User: The target is fructoselysine 6-kinase from Shigella flexneri: MKTLATIGDNCVDIYPQLNKAFSGGNAVNVAVYCTRYGIQPGCITWVGDDDYGTKLKQDLARMGVDISHVHTKHGVTAQTQVELHDNDRVFGDYTEGVMADFALSEEDYAWLAQYDIVHAAIWGHAEDAFPQLHAAGKLTAFDFSDKWDSPLWQTLVPHLDFAFASAPQEDEALRLKMKAIVARGAGTVIVTLGENGSIAWDGAQFWRQAPEPVTVIDTMGAGDSFIAGFLCGWSAGMTLPQAMAQGTACAAKTIQYHGAW

My starting design is a 77-residue minibinder: VEEIFRNAGGSLTPEEIFRLFRKDPEYGEELAEFLKENGDDDFIFNFLFYIIDFADDDDDDEYWSEFIEELIEHLRR

The predicted pose of the binder on its target:
């Protein structure tokens, strides 16, 4: 069995001021970060038949991701405009492109049978696949980002082994929500807290991971790399706190350079 | 509690429920039992997600913390 496949969103970030474009998106980033651990992750996503679609496929293949299920569709690759204001990013116009109609085919489901873990995020239009993937015995991981008001919590939580989210800090409200998530049926909920580290609830106790003290250059991809380090560690037999520590180490490496990867 | 739900047409949003029963421990206990007996897990979970934010934002009632934990424990069954 192969370790992990990601499903869903890609996005090319376009920096007109630099005359450059960078491949990204949650599914893409998590897959790429998993290559740090000596595995070949898979990625299912759609790209357009434009130059950005070609670029995204080439970038993923160069990083070691299995792109056999990165499908080219007629249309535009997902993209967003990014402006730099005093080195801060301001995200502008977003074009969803071909991802607007994203759905898994029967061939995609058959191809996923070789993977133990499937991961998607809230932006990737993959949520409808998760009841079927969970019922088929896949270890399911989903990243809700900071979207605590999303109706997807209600529909997805019973079908998740791992729920990932982010929050600015730990408080009583967060702890109660984490308990409710696992009580509803998730196996484990893990919340990243930015510079405050991370917290997990496994149904029995809370686990906390301190942040790694590094010089922060760019936080792009921190959440996605945490997830990749976590899932790869867990798949290798690490305990929950060990997997959280590996996620933290992965994110710490990512934030010490410009860009996601 | 049953009578309040009936007068509201048998359907209340989490916000409406919270505002009607807030700060009355006697209604809260009855509401918890009503939800356990009549609400499905999807409704109870959605209600919890809503009231946790409102109770924390309001910050004046230990009663809601106990009520919230009671419903969480029910979902674990």
């Amino acid at each position: 069995m192969k370790t992990l496949a990601t499903i869903g969103d890609n996005c090319v970030d376009i920096y007109p001021q630099l005359n450059k474009a960078f491949s990204g998106g949650n599914a893409v980033n998590v897959a790429v970060y998993c290559t740090r651990y000596g595995i070949q992750p898979g990625c299912i996503t759609w790209v357009g038949d434009d130059d950005y679609g070609t670029k995204l496929k080439q970038d993923l293949a160069r990083m070691g991701v299995d792109i056999s299920h990165v499908h080219t569709k007629h249309g535009v690759t997902a993209q967003t405009q990014v402006e730099l204001h005093d080195n801060d990013r301001v995200f502008g116009d977003y074009t969803e492109g071909v991802m607007a109609d994203f759905a898994l085919s029967e061939e995609d489901y058959a191809w996923l049978a070789q993977y133990d873990i499937v991961h998607a995020a809230i932006w990737g239009h993959a949520e409808d696949a998760f009841p079927q993937l969970h019922a088929a015995g896949k270890l399911t991981a989903f990243d809700f980002s900071d979207k605590w008001d999303s109706p997807l919590w209600q529909t997805l939580v019973p079908h998740l082994d791992f729920a990932f989210a982010s929050a600015p800090q730990e408080d009583e409200a967060l702890r109660l929500k984490m308990k409710a998530i696992v009580a509803r049926g998730a196996g484990t909920v893990i919340v990243t807290l930015g510079e405050n580290g991370s917290i997990a609830w496994d149904g029995a106790q809370f686990w906390r991971q301190a942040p790694e003290p590094v010089t922060v250059i760019d936080t792009m991809g921190a959440g996605d790399s945490f997830i990749a380090g976590f899932l790869c560690g867990w798949s290798a037999g690490m305990t929950l706190p060990q997997a959280m520590a590996q996620g933290t180490a992965c994110a710490a490496k990512t934030i010490q350079y410009h860009g996601a990867w | 509690v049953e009578e309040i739900f009936r007068n509201a047409g048998g359907s209340l949003t989490p916000e409406e429920i919270f505002r009607l029963f807030r700060k009355d421990p006697e209604y809260g206990e009855e509401l918890a039992e009503f939800l356990k007996e009549n609400g499905d897990d999807d409704f109870i979970f959605n209600f919890l997600f809503y009231i946790i934010d409102f109770a924390d934002d309001d910050d004046d009632d230990e009663y809601w913390s106990e009520f919230i934990e009671e419903l969480i424990e029910h979902l674990r069954r």

How does it sit?

Advisor: All structures and binding effects here are computed, not measured. Residues numbered up to 77 are the binder's; higher numbers are the target's. The binder's fourth and fifth helices lie against a mostly helical patch. Phe45 and Phe49 cover the area around Trp153 and Ile181, while Ile52, Ile68 and Ile72 gather around Leu176. This design is our first reference.

User: Phe45 packs against Trp153, Gln154, Ala180, Ile181 and Arg184, and Phe49 against Trp148, Trp153, Lys177 and Ile181. Would ordering F45M+F49V give me a better binder?

Advisor: No, a far worse one is predicted. No reliable pose emerges, probably because the smaller side chains cannot fill the space of both rings.

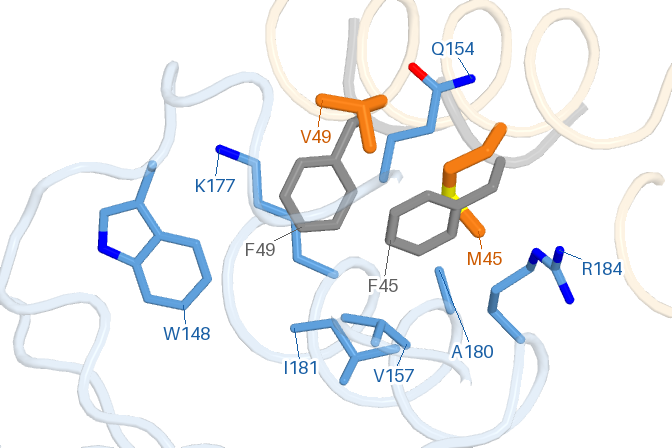
F45M+F49V overlaid on the reference pose near Trp148 and Ile181, with old side chains gray, new ones orange and target residues blue. These views use one predicted model apiece and draw its polar contacts as dashes; the discussion ignores those that don't recur across predictions.

User: Asp42 touches Gln154 and forms a salt bridge with Arg184, and Leu48 grazes Ala180. How does D42E+F45A+L48N affect the favourability of binding?

Advisor: It drops sharply in the prediction, again without a trustworthy pose. Losing the Phe45 ring is a likely cause, though a polar Asn48 could also unsettle the helix packing.

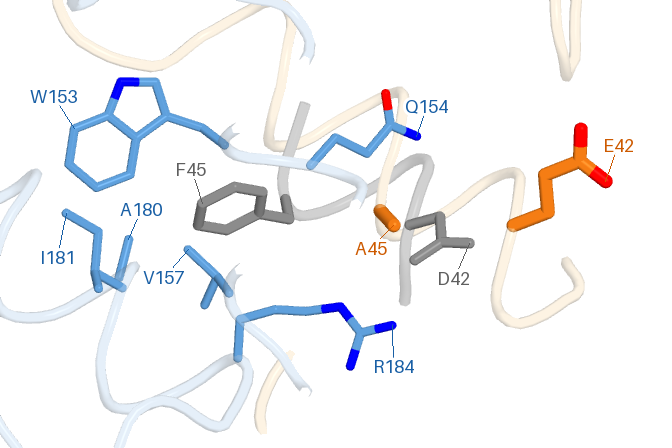
F45A and D42E overlaid on the reference pose near Trp153, Gln154 and Arg184.

User: Ile52 rests on Ala173, Leu176 and Lys177. Is D42S+I52H stronger than the reference?

Advisor: No, it is predicted to be equivalent. Ser42 hydrogen-bonds to Gln154, His52 keeps only Ala173, and the Asp42 and Asp53 salt bridges disappear. A new hydrogen bond from Tyr50 to the Trp148 backbone may help compensate.

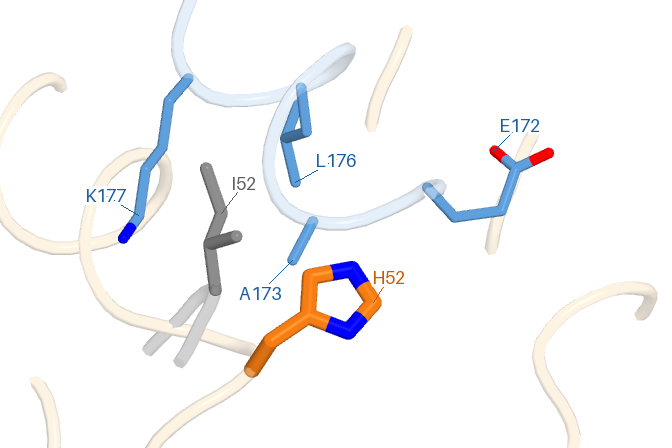
I52H beside Ala173, Leu176 and Lys177.

User: Phe43 has no steady target contact, Asp53 pairs with Lys177 near Asp149, and Glu69 touches Leu176 near Glu172. Explain what F43L+D53T+E69S does.

Advisor: It impairs predicted binding. Thr53 only brushes Lys177, Leu43 and Ser69 make no lasting contact, and Ile72 leaves Leu176. These losses apparently outweigh any relief from separating like charges.

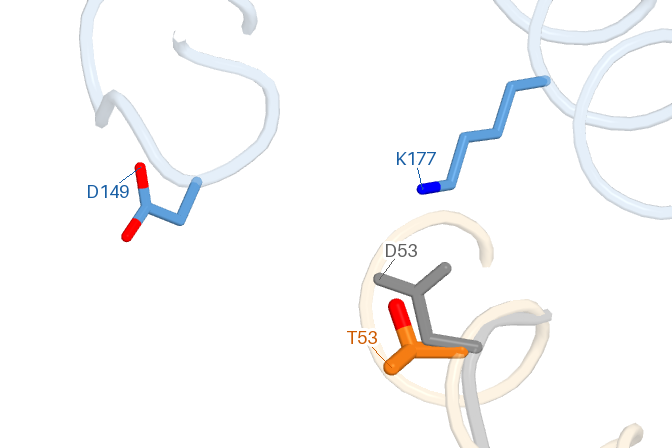
D53T beside Asp149 and Lys177.

User: Asp41 leans on Arg184, beside Asp42. What affinity change is expected for D41E+D42L+F49L?

Advisor: A decrease is expected. Glu41 takes over the Arg184 salt bridge and Leu42 touches Gln154, but Leu49 retains only Lys177. Losing the tryptophans and Ile181 plausibly contributes.

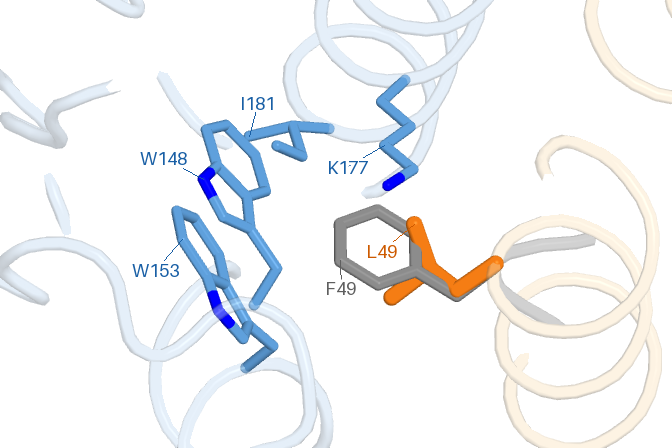
F49L near Trp148, Trp153, Lys177 and Ile181.

User: Would D42L+F45M+F49L, replacing the Arg184 partner and both central rings, give me a better binder?

Advisor: No, a worse one, by prediction. Leu42 touches Gln154 and Thr155 but cannot form a salt bridge. Met45 loses Trp153, and Leu49 loses Trp148 and Ile181, suggesting that hydrophobicity needs the right shape too.

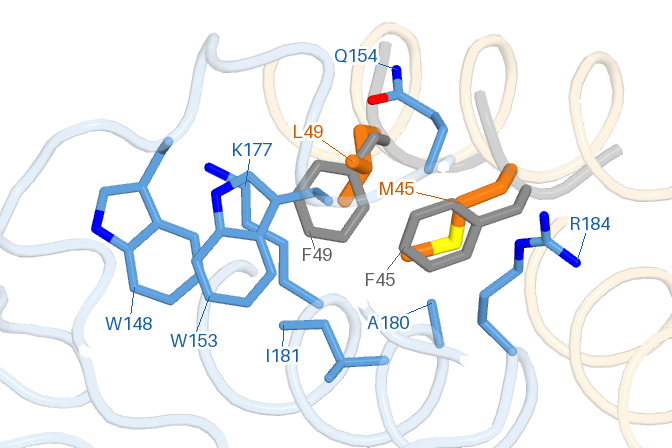
F45M and F49L near Trp148, Trp153 and Ile181.

User: D42E+F45Y+D53M alters the Arg184 and Lys177 partners and the ring between them. How is favourability affected?

Advisor: It goes down in the model, and the binder sits differently. Glu42 and Tyr45 lose steady contact, while Met53 occupies Phe49's former patch. Tyrosine's hydroxyl may fit poorly, but it is not tested alone.

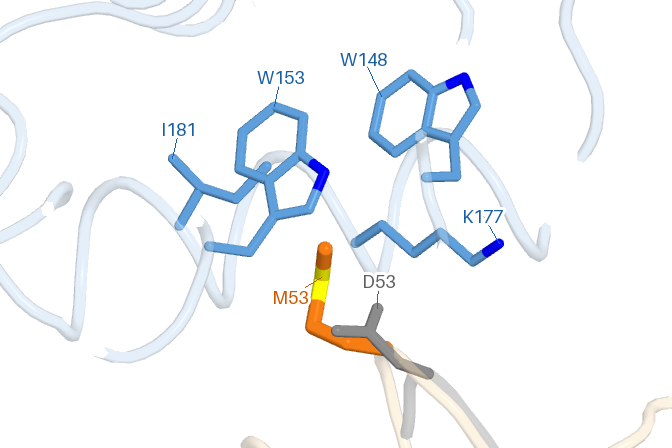
D53M near Trp148, Trp153, Lys177 and Ile181, with the old binder overlaid on the new pose.

User: Asp24 and Ser65 make no steady target contact, and Arg76 rests on Ala183. Is D24H+S65V+R76A stronger?

Advisor: Yes, it is predicted to be stronger, and becomes the reference. Val65 reaches Glu172, Ala76 still touches Ala183, and His24 stays off the target. Glu69 no longer crowds Glu172, though Asp56 now does. Added packing may help, but no single mutation can be credited.

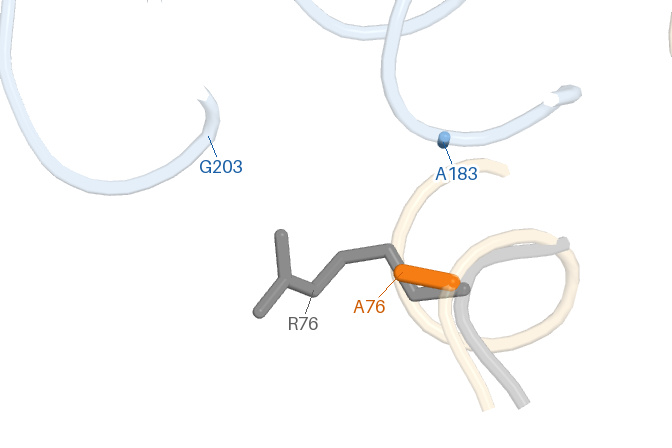
R76A near Ala183 and Gly203.

User: Neither Phe54 nor the loop residue Asp57 holds a target contact. What does F54H+D57L do?

Advisor: It enhances predicted binding, so this candidate is carried forward as the reference. Leu57 packs against Ala173 and Leu176, while His54 makes no contact. Asn46 gains a hydrogen bond to Gln154, and Asp56 no longer crowds Glu172. Extending the hydrophobic cover is a plausible reason, although the mutations are not separated.

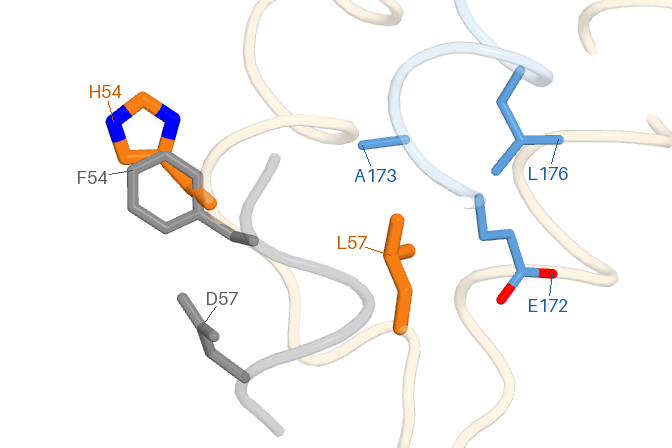
D57L and F54H with Glu172, Ala173 and Leu176, the old binder overlaid on the new pose.

User: Leu57 covers Ala173 and Leu176, Ile68 touches Leu176, and Leu75 touches Ala183. What is expected for L57Y+I68Q+L75Y?

Advisor: A large decrease in predicted affinity. The tyrosines keep those contacts, but Gln68 hardly reaches Leu176. Phe45 also loses Ile181 and Phe49 loses Trp148, so the added bulk may lever the centre away.

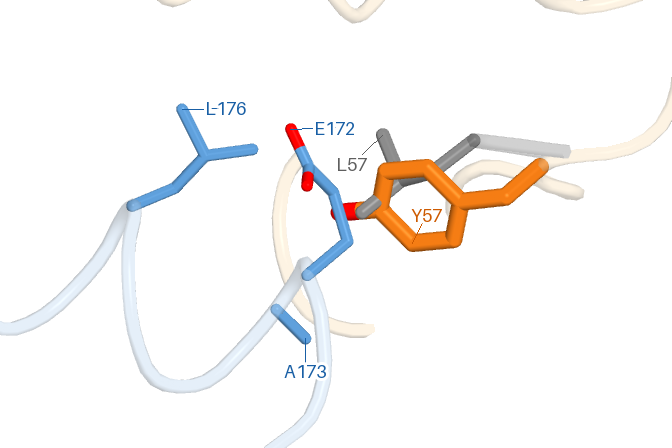
L57Y beside Glu172, Ala173 and Leu176.

User: Would ordering D42T+F45S+F49V, changing the Arg184 salt bridge and the rings over Trp153, give me a better binder?

Advisor: No, the prediction is much worse. All three new residues merely skim the target, probably being too short to fill the central patch.

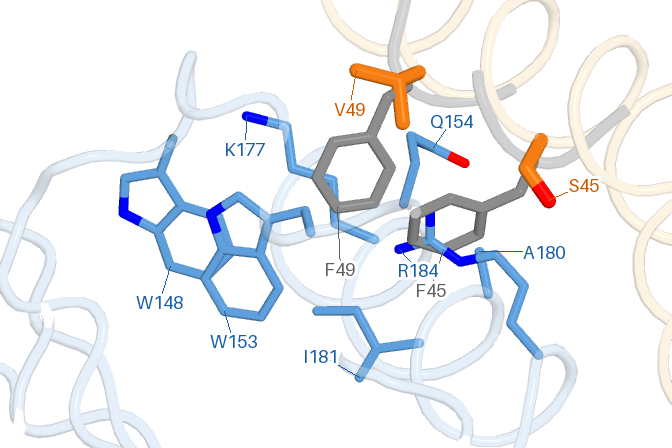
F45S and F49V near Trp153, Ile181 and Arg184.

User: In the reference, Val65 only grazes Glu172, and both rings still cover Ile181. How does F45A+F49M+V65I affect favourability?

Advisor: Computed favourability falls steeply. Ala45 keeps only Arg184, Met49 holds Trp153 and Lys177, and Ile65 has no steady contact. Neither central residue packs against Ile181 now, which likely leaves a gap.

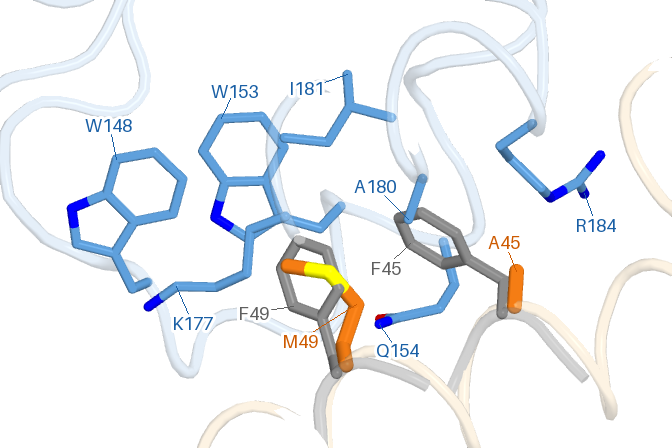
F45A and F49M near Trp153, Lys177 and Ile181.

User: Phe5 and Glu29 lie off the interface, while Ile52 sits on Ala173, Leu176 and Lys177. Is F5L+E29Q+I52A stronger?

Advisor: No, equivalent in the model. Ala52 keeps the same partners, Leu48 settles on Ala180, and Ile51 reaches Leu176. Neighbours seem to compensate for the smaller side chain.

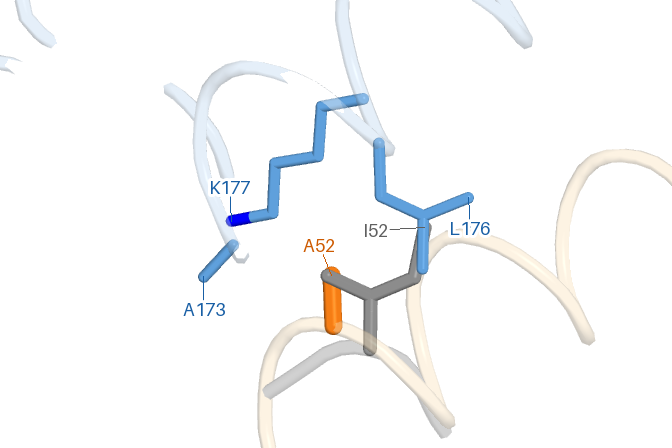
I52A beside Ala173, Leu176 and Lys177.

User: Leu48 grazes Ala180 and Ala76 touches Ala183. Explain what L48P+I52A+A76E does.

Advisor: It severely impairs predicted binding. Pro48 and Glu76 touch those same alanines, while Ala52 loses Leu176. Since the previous candidate tolerates I52A, proline distorting the main binding helix is the likeliest cause, though Glu76 may contribute.

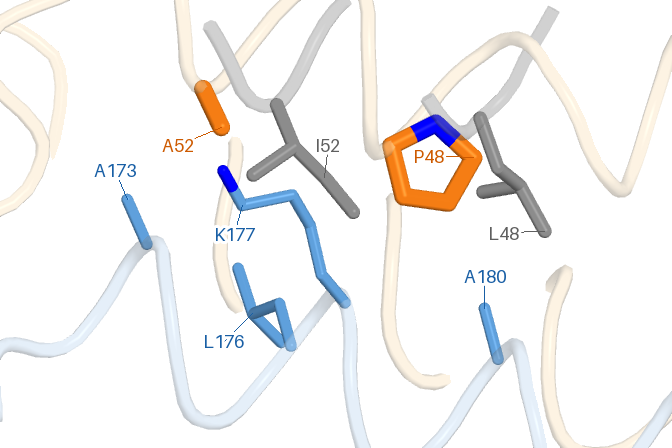
I52A and L48P near Leu176, Lys177 and Ala180.

User: Ile4 and Phe34 have no steady target contact, whereas Phe49 reaches both tryptophans. What is expected for I4V+F34Y+F49M?

Advisor: No predicted affinity change to speak of. Met49 gives up the tryptophans but keeps Lys177 and Ile181. With Phe45 present, a long, flexible side chain seems sufficient here.

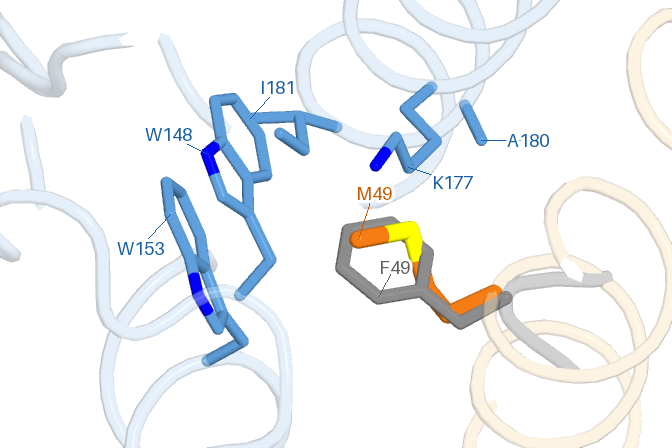
F49M near Trp148, Trp153, Lys177 and Ile181.

User: Phe5 is off the interface, and Asp53 pairs with Lys177. Would F5S+D53N give me a better binder?

Advisor: No, a worse one is predicted. Asn53 replaces the salt bridge with a hydrogen bond. The charge may matter, but D42S+I52H loses that bridge without a net penalty, and Ser5 could instead weaken the binder's fold.

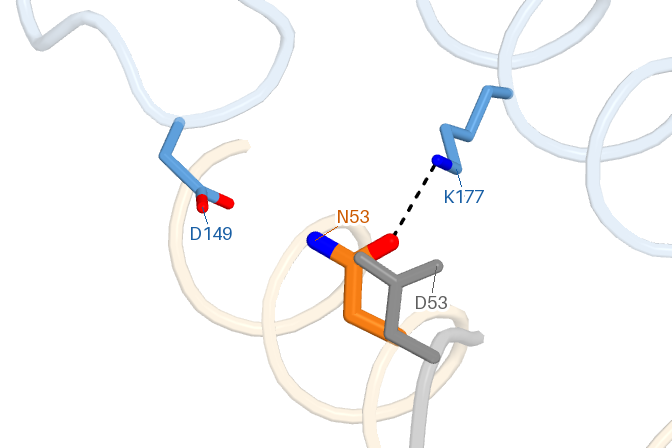
D53N beside Asp149 and Lys177.

User: Ile52 and Ile68 both contact Leu176. How does I52A+I68V affect favourability?

Advisor: It is essentially unaffected in the prediction. Both smaller residues still reach Leu176, and Leu48 and Ile51 again move in, perhaps offsetting contacts lost by Leu57 and Ile72.

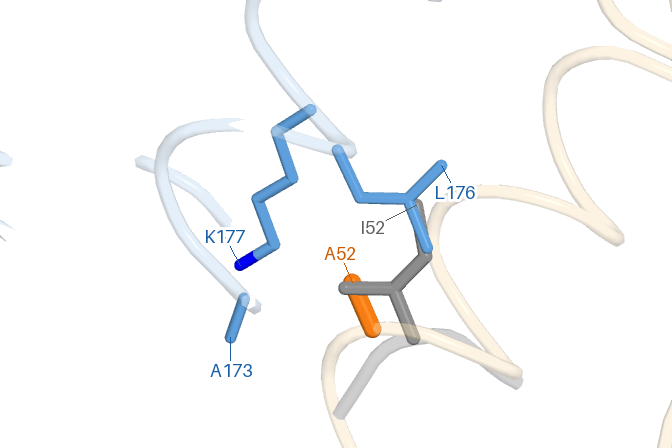
I52A near Ala173, Leu176 and Lys177.

User: Which design is best overall, and what does this target want?

Advisor: The best predicted binder carries D24H+F54H+D57L+S65V+R76A and has a confidently modelled interface: VEEIFRNAGGSLTPEEIFRLFRKHPEYGEELAEFLKENGDDDFIFNFLFYIIDHADLDDDDEYWVEFIEELIEHLAR

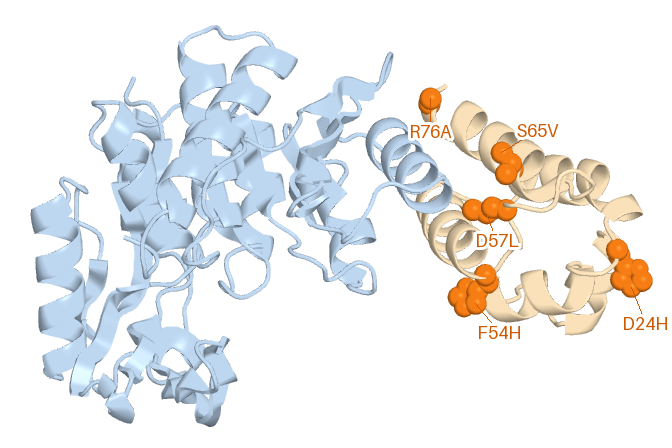
The final complex, with the target pale blue, the binder pale orange and side chains that differ from the start as orange spheres.

The predictions favor a hydrophobic centre with polar edges. Keep Phe45 over Trp153, Ala180 and Ile181: every candidate replacing it fares worse, though always alongside other mutations. Position 49 suits phenylalanine or, with Phe45 intact, methionine; candidates with leucine or valine there lose ground.

Around Ala173 and Leu176, the predictions favor aliphatic side chains at 57, 68 and 72, while 52 tolerates alanine or histidine. Alanine suffices at 76 against Ala183. At the edges, Asp53 facing Lys177 is worth keeping, and Asp42 can pair with Arg184, though serine is tolerated. Avoid shrinking both central rings, putting proline in the fourth helix, or combining bulky tyrosines at 57 and 75 with a polar residue at 68.